A methionine on one helix of the target, a MarR-type helix-turn-helix protein from Alphaproteobacteria, offers a flexible, greasy side chain in the middle of an otherwise largely polar site. We follow a helical minibinder of 84 residues as a script alters it, comparing each variant with the best so far, the working design. All structures and outcomes here are computed, and none has been checked by experiment.

The target sequence is MDKAEHLQSIMNAGRRIHQVVDTIDMVVSVRFGVSRNDLRCLHLLEEGPATPGEVAVRTGLTSGSVTALIDRLEGAGFVERRRSCADRRSVEIVMNETRLLELRAIHGEIEQWIRDFYSDRPAAEVAATGQALGVFAELLGGFADQFARVKCCPGAGGAQ

The starting binder is SKEEEDSRIFDRLLSQYWDVDNEAADLDAFRGSYSEEERQELLDLAEEALDLLEQAKEVGSEYPEAIDLAQAYVQKKYDYWASQ

In silico complex, binder last:
């Protein structure tokens, strides 16, 4: 009984965290004047350059839609096309340096918010919170990998 | 509970808003000029987005300032397309 209630509380917290992240992304997208798919692309590029093919995989969009998205972002000054260092014939999409700093500054504001909240909390409480969140993230990551394998290998299809 | 139900309704409304927002951005990506049909579709999408955001606010949103910001943004785009 009590354990079942604690499990439900964990699941509810996970859903609320997802909702909060979506809401933050909505505010960011509005302030940048970009769509959700545009912002998903910008978050990918925050980690480093990506080819249009990598963008297509990460966003789930067709190659034509990715081209339109990249053209839109380039025209608005968010990204640039450049030749890949690893393969000079391929093109990489790189986030504009000023826009990257703006996005990172938003992440810094979130970090400061968290630091302020925990500033007078015992170190043991902070460590326990970080450990629990880390375990939860790994748990969900494991499910995502399993779920992707099931979807990728339907018995009837076999082709791809 | 009513709070859990409202939260699920809010999530659904926000997801629908995201779909509408993506559709409008894709249509708007053909810069240069709009046919009258494209312009009207952009206006219709903006109206749908505003309605979805208003429904989200009425559910008792925990994020009223974020919704207000998104509504103002969509309204600004609507006004721009209507003036074309």
């Amino acid at each position: 009984m009590d354990k079942a209630e604690h499990l439900q509380s964990i699941m509810n917290a996970g859903r609320r965290i997802h909702q909060v992240v979506d809401t933050i992304d909505m505010v960011v997208s509005v302030r940048f004047g970009v769509s959700r798919n545009d912002l998903r692309c910008l978050h990918l590029l925050e980690e480093g350059p990506a080819t249009p093919g990598e963008v297509a995989v990460r966003t789930g969009l067709t190659s034509g839609s990715v081209t339109a998205l990249i053209d839109r972002l380039e025209g608005a000054g968010f990204v640039e096309r450049r030749r890949s260092c690893a393969d000079r014939r391929s093109v990489e999409i790189v986030m504009n340096e000023t826009r990257l700093l703006e996005l990172r500054a938003i992440h810094g504001e979130i970090e400061q918010w968290i630091r302020d909240f925990y500033s007078d909390r015992p170190a043991a409480e902070v460590a326990a919170t970080g450990q629990a969140l880390g375990v939860f993230a790994e748990l969900l990551g494991g499910f995502a990998d399993q779920f992707a394998r099931v979807k990728c290998c339907p018995g009837a299809g076999g082709a791809q | 509970s009513k709070e859990e139900e409202d939260s699920r309704i809010f999530d659904r409304l926000l997801s629908q808003y995201w779909d509408v927002d993506n559709e409008a951005a894709d249509l708007d990506a053909f810069r240069g000029s709009y046919s009258e049909e494209e312009r009207q579709e952009l206006l219709d999408l903006a109206e749908e987005a505003l309605d979805l955001l208003e429904q989200a606010k009425e559910v008792g949103s925990e994020y009223p300032e974020a919704i207000d910001l998104a509504q103002a943004y969509v309204q600004k785009k609507y006004d721009y397309w209507a003036s074309q």

That methionine is M26, and binder residues L14, Y17 and W18 from helix 1 and A70 from helix 3 gather around it. To one side, target Q19 meets binder S7, F10, D11 and Y63. Elsewhere, binder L69 and Y73 cover target V30, binder N22 reaches the backbone of target R36 and N37, and binder D26 and E62 form salt bridges with target R72 and R16, respectively. Changes always refer to the binder.

In round one, D11N/A29Y is predicted to be neutral for binding. On helix 1, N11 keeps the hydrogen bond that aspartate made to target Q19, though with less packing. In a loop, A29 only grazes target A68 and R72, whereas tyrosine lies against D71 and R72. Meanwhile, binder S7 and Y63 lose their hydrogen bonds to Q19. Gains and losses may cancel, and the starting binder remains the working design.

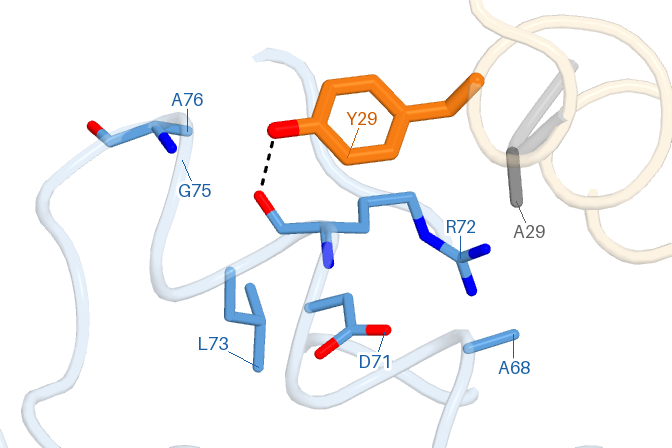
A29Y near target A68, D71 and R72, with the old side chain in gray, the new one in orange and target residues in blue. These views use one predicted model apiece and draw its polar contacts as dashes; the discussion ignores those that don't recur across predictions.

Round two brings D21T, and its expected effect on affinity is beneficial. D21, on helix 1, only brushes target V34, S35 and R36, and threonine just brushes S35, so direct contacts explain little. Nearby, binder W18 gains a hydrogen bond to target D22. Binder R8 also no longer sits close to the like charge of target R15, although L14 loses its packing with M26. Removing a negative charge may let the helix settle differently. D21T is carried forward.

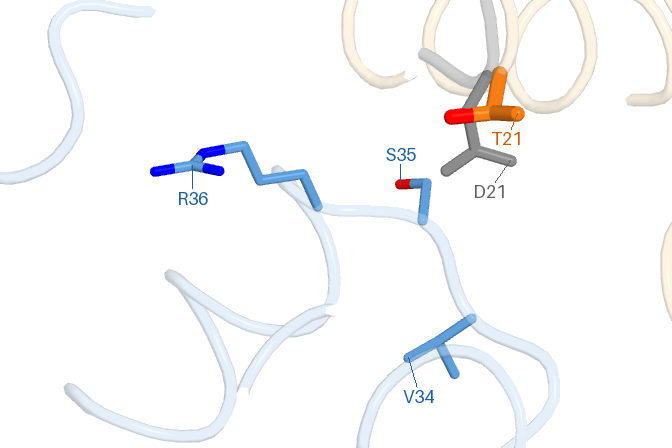
D21T beside target V34, S35 and R36.

Once F10Y is introduced in round three, the predicted interaction weakens sharply. F10, on helix 1, rests against target Q19, and tyrosine adds only a hydroxyl to that ring. Yet the variant cannot be placed reliably on the target, so we have no new contacts to explain the result. The working design keeps F10.

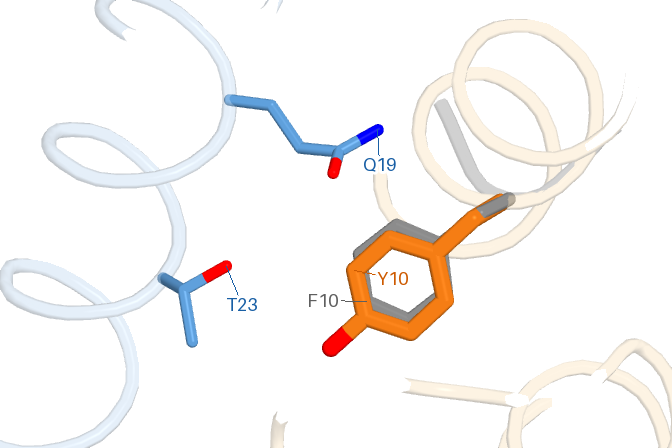
F10Y near target Q19 and T23, with the variant laid onto the earlier design's pose.

Round four combines F10Y/Y17E/Y73E, which I'd call a heavy loser for predicted binding. Y17 on helix 1 normally covers target M26, and Y73 on helix 3 covers V30 and G33. Glutamate is a poor chemical match for such nonpolar surfaces, and no trustworthy pose emerges. Since F10Y already does this much harm alone, we cannot tell what the glutamates cost. All three are dropped.

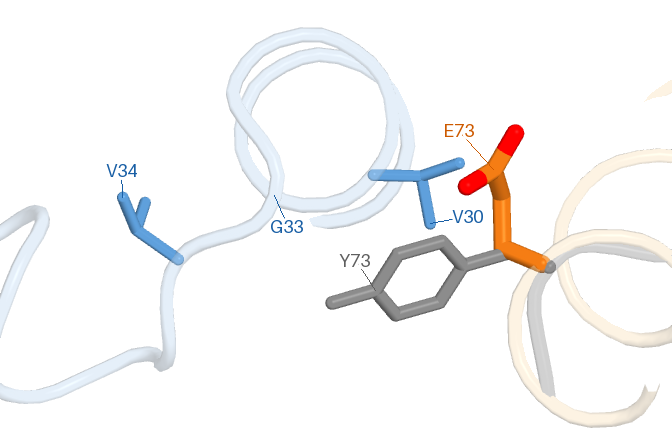
Y73E near target V30, G33 and V34, with the variant laid onto the earlier design's pose.

In round five, F30W/Y63L is computed to be strongly unfavorable for binding. Both positions lie in loops. F30 makes only glancing contact with target A68 and A76, while Y63 hydrogen-bonds to Q19 and lies across Q19, V20 and T23. Leucine can supply neither that bond nor a flat ring, and tryptophan needs more room than phenylalanine. With the pose uncertain, either could be responsible, and neither is kept.

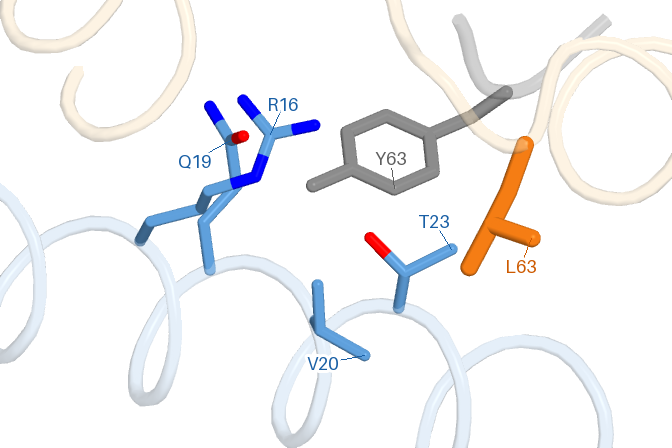
Y63L beside target R16, Q19, V20 and T23.

Round six tries F10V/A66S, with a severely detrimental effect on modelled affinity. Valine removes the ring that meets target Q19, and its branched side chain is less comfortable in a helix. Serine puts a hydroxyl on helix 3 where A66 lightly touches target T23, M26 and V27, a mostly nonpolar patch. These are only possible causes, since the complex is too uncertain to read. The working design stands.

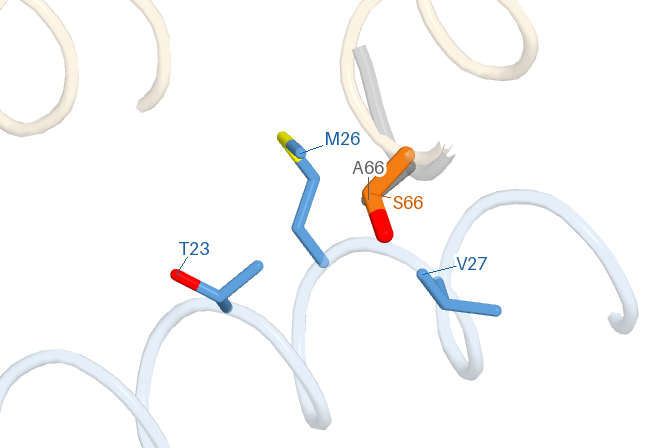
A66S near target T23, M26 and V27, with the variant laid onto the earlier design's pose.

With D26S in place in round seven, the interaction is expected to persist essentially unaltered. The salt bridge from this helix 1 position to target R72 disappears, and serine scarcely reaches the arginine. Elsewhere, binder S7 gains a hydrogen bond to target R15, and L14 returns to M26. Either these compensate or the bridge is worth little, as is common where water competes for the charges. D26 stays.

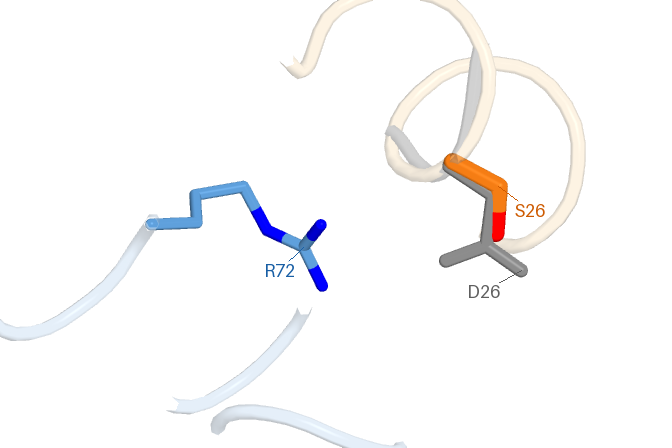
D26S beside target R72.

Round eight pairs W18F/N22D, and I'd call it a winner for predicted binding. Both sit on helix 1. W18 hydrogen-bonds to target D22 and touches D22, D25, M26, S29 and R36. The smaller phenylalanine gives up that bond but stays against D25, M26 and R36, and binder L14 regains contact with M26.

The binder's new D22 keeps asparagine's hydrogen bonds to the backbone of target R36 and N37, adds one to S35 and fits against N37. Those residues lie at the start of a target helix, where free backbone NH groups typically welcome a carboxylate. That is an appealing explanation, but the two changes arrive together and share the credit. Both join the working design.

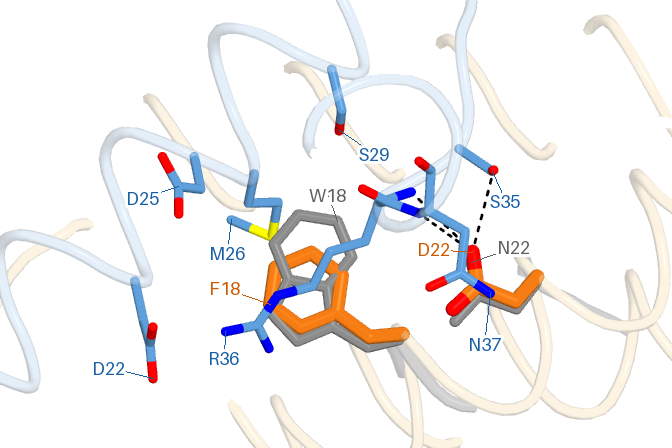
W18F/N22D with target D22, D25, M26, S29, S35, R36 and N37.

In round nine, E4Q/D11T/A70E is predicted to be highly unfavorable for binding. On helix 1, E4 only skims target N12, while D11 hydrogen-bonds to Q19, which threonine may reach less easily. On helix 3, A70 sits against target M26, so glutamate would force a larger, charged group onto a nonpolar contact. No dependable pose is available to separate these possibilities, and the set is discarded.

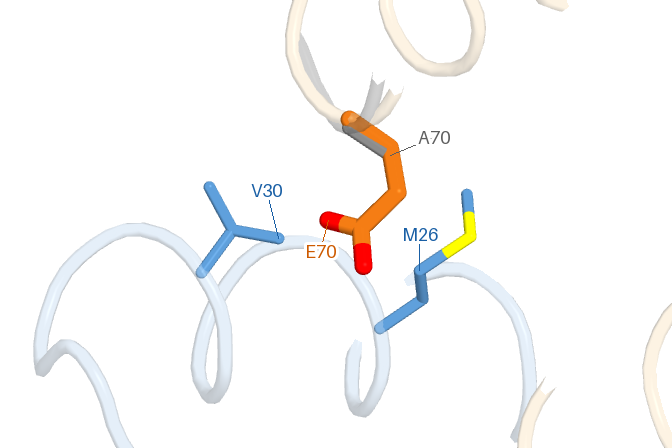
A70E near target M26 and V30, with the variant laid onto the earlier design's pose.

Round ten introduces L14D/D22Y/A29L, and the computed effect on affinity is very detrimental. Binder L14 lies against target D22 and M26, so aspartate would face both a like charge and a greasy side chain. Tyrosine at binder position 22 removes the carboxylate that bonds to target S35, R36 and N37. Leucine enlarges a loop residue on the fringe, near target R72. The first two look more suspect, but the variant has no reliable placement to confirm that. None is retained.

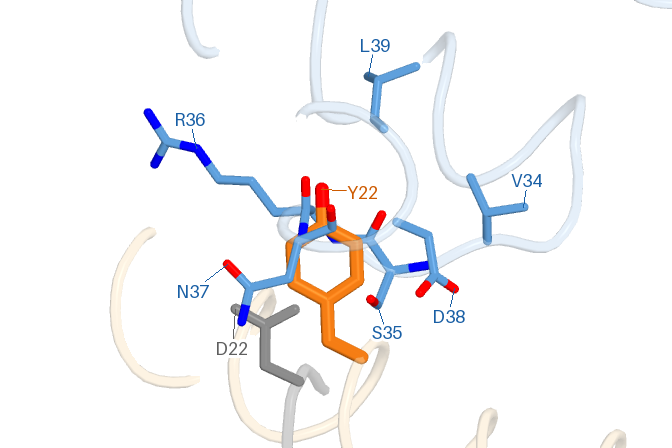
D22Y near target S35, R36 and N37, with the variant laid onto the earlier design's pose.

Once E62D/Y63H/Y73K is introduced in round eleven, the modelled interaction weakens greatly. Loop residue E62 by now only grazes target R16, and aspartate forms a salt bridge there. However, H63 keeps only the contact with target T23, losing tyrosine's hold on Q19 and V20. K73 still meets target V30 but leaves G33, and binder L14 slips off M26. The new bridge apparently cannot make up for the lost coverage, and the working design is unchanged.

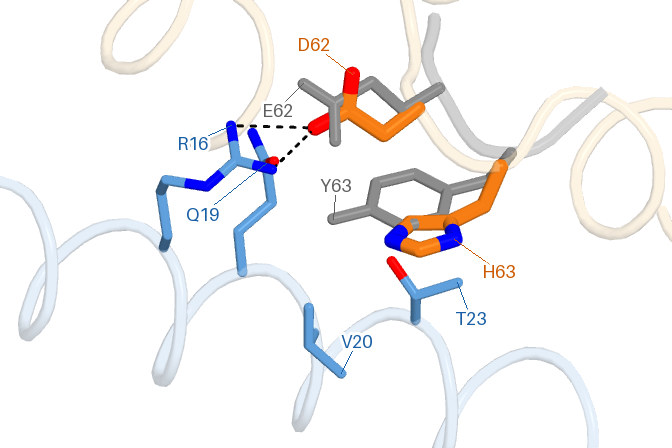
Y63H/E62D with target R16, Q19, V20 and T23.

Round twelve tests F10Y/E62D/A70L, which I'd call a big loser for expected binding. The ring beside target Q19 gains its hydroxyl again, the acid near R16 shortens, and leucine may crowd M26 where alanine fits. The model finds no convincing arrangement. With F10Y present, we learn little about the other two, and all are set aside.

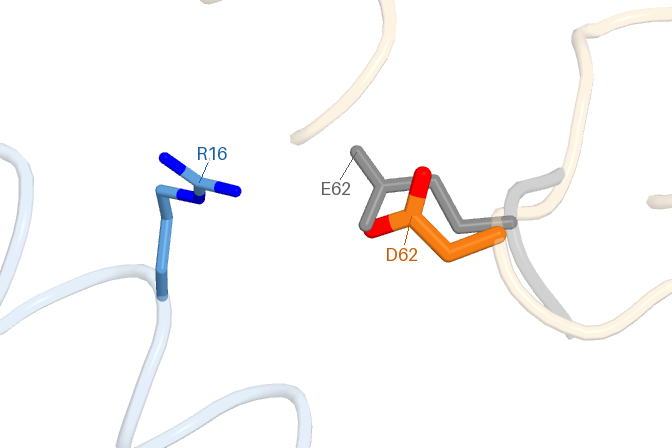
E62D near target R16, with the variant laid onto the earlier design's pose.

Round thirteen returns to F10Y alone, now alongside F18 and D22 in the binder, and it is predicted to be strongly unfavorable for binding. The pose shifts, and Y10 hydrogen-bonds to target T98 instead of resting on Q19. Binder Y63 also loses its grip on Q19, and L69 leaves V30. A new hydrogen bond can thus accompany a poorer interface overall. F10 stays.

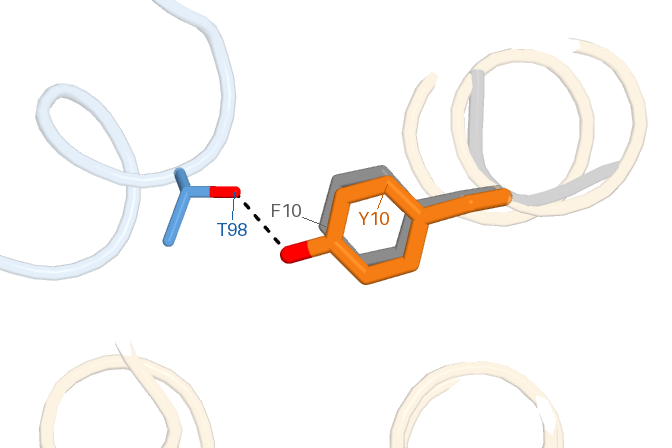
F10Y and target T98, with the old binder laid onto the new pose.

Round fourteen couples F10Y/E62Q, and essentially no effect on affinity is expected. Here Y10 stays against target Q19 and hydrogen-bonds to T23. Q62 brushes Q19 rather than R16, and binder D11 loses its hydrogen bond to Q19. Compared with the previous round, E62Q offsets the penalty of tyrosine, though the contacts do not show how. Tolerance for the hydroxyl therefore seems to depend on its surroundings. The pair brings no gain and is not adopted.

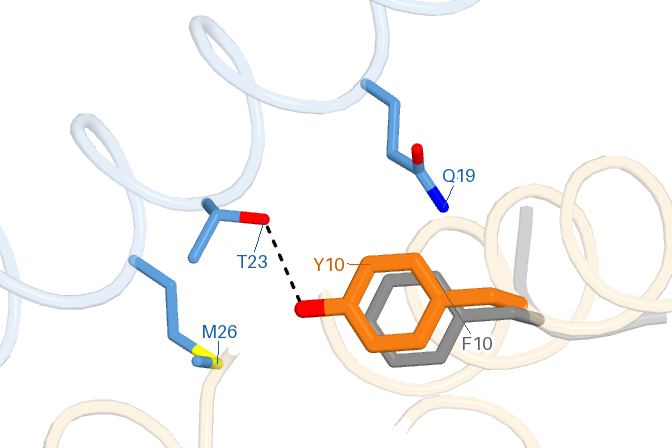
F10Y with target Q19, T23 and M26.

When A29V is introduced in round fifteen, the predicted interaction persists much as before. Valine makes real contact with target R72, which alanine only grazed, and binder S7 gains a hydrogen bond to Q19 involving the backbone. As with tyrosine in round one, more contact from this loop brings no evident benefit, perhaps because it lies at the exposed rim. A29 remains.

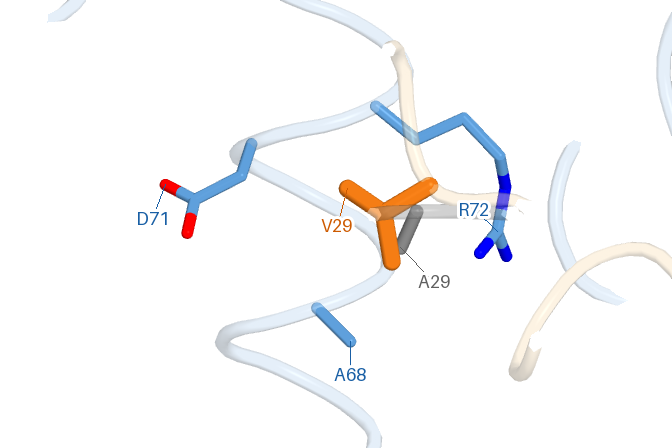
A29V near target A68, D71 and R72.

Round sixteen makes S7V/D11N/S33T, and I'd call it a winner for modelled binding. On helix 1, V7 trades serine's hydrogen bond to target Q19 for packing against R15 and R16, whose long side chains offer nonpolar surface. N11 stays against Q19 but directs its hydrogen bond to the backbone of R15. Binder E4 now touches and hydrogen-bonds to target N12, and R8 settles against R15. Loop position 33 has no steady target contact as either residue.

The early turns of helix 1 seem better seated, but no change is isolated, and D11N also appeared in the neutral pair of round one. All three are carried forward.

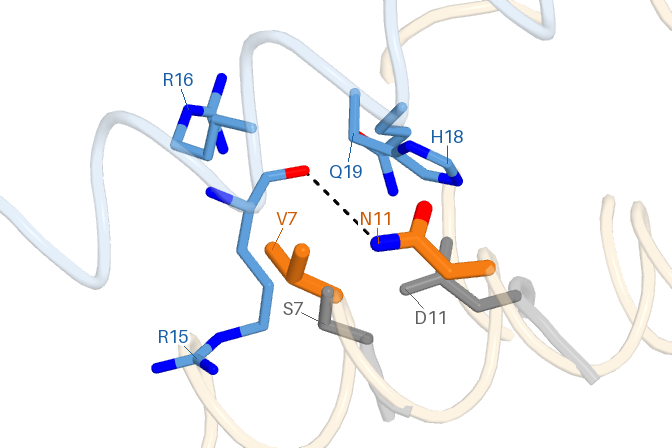
D11N/S7V with target R15, R16, H18 and Q19.

This last variant is the best overall. It carries S7V/D11N/W18F/D21T/N22D/S33T, has a confidently modelled interface and is predicted to bind far better than the starting binder.

Its sequence is SKEEEDVRIFNRLLSQYFDVTDEAADLDAFRGTYSEEERQELLDLAEEALDLLEQAKEVGSEYPEAIDLAQAYVQKKYDYWASQ

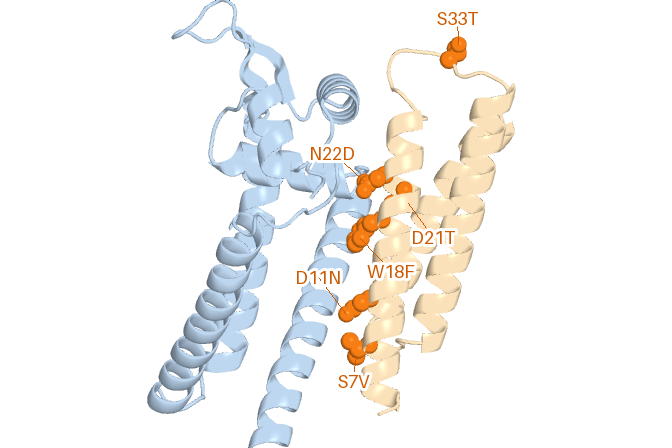
The whole final complex, with the target in pale blue, the binder in pale orange and side chains that differ from the start as orange spheres.

What does this target want? The predictions favor nonpolar cover for target M26 from binder L14, Y17, F18 and a small A70, with L69 and Y73 over target V30. Around target Q19 they favor phenylalanine at binder position 10 and tyrosine at 63. The best design also offers valine at 7 to target R15 and R16, an amide at 11 to the R15 backbone, uncharged threonine at 21, and aspartate at 22 to target S35, R36 and N37. Much of this rests on grouped changes, so individual contributions remain uncertain.

The predictions argue against charges on the nonpolar patch, replacing Y63 with a smaller residue, bulk at binder position 22, and F10Y without a compensating change. Contacts with target R72 appear to matter less, since neither losing the salt bridge nor adding packing there appreciably alters predicted binding.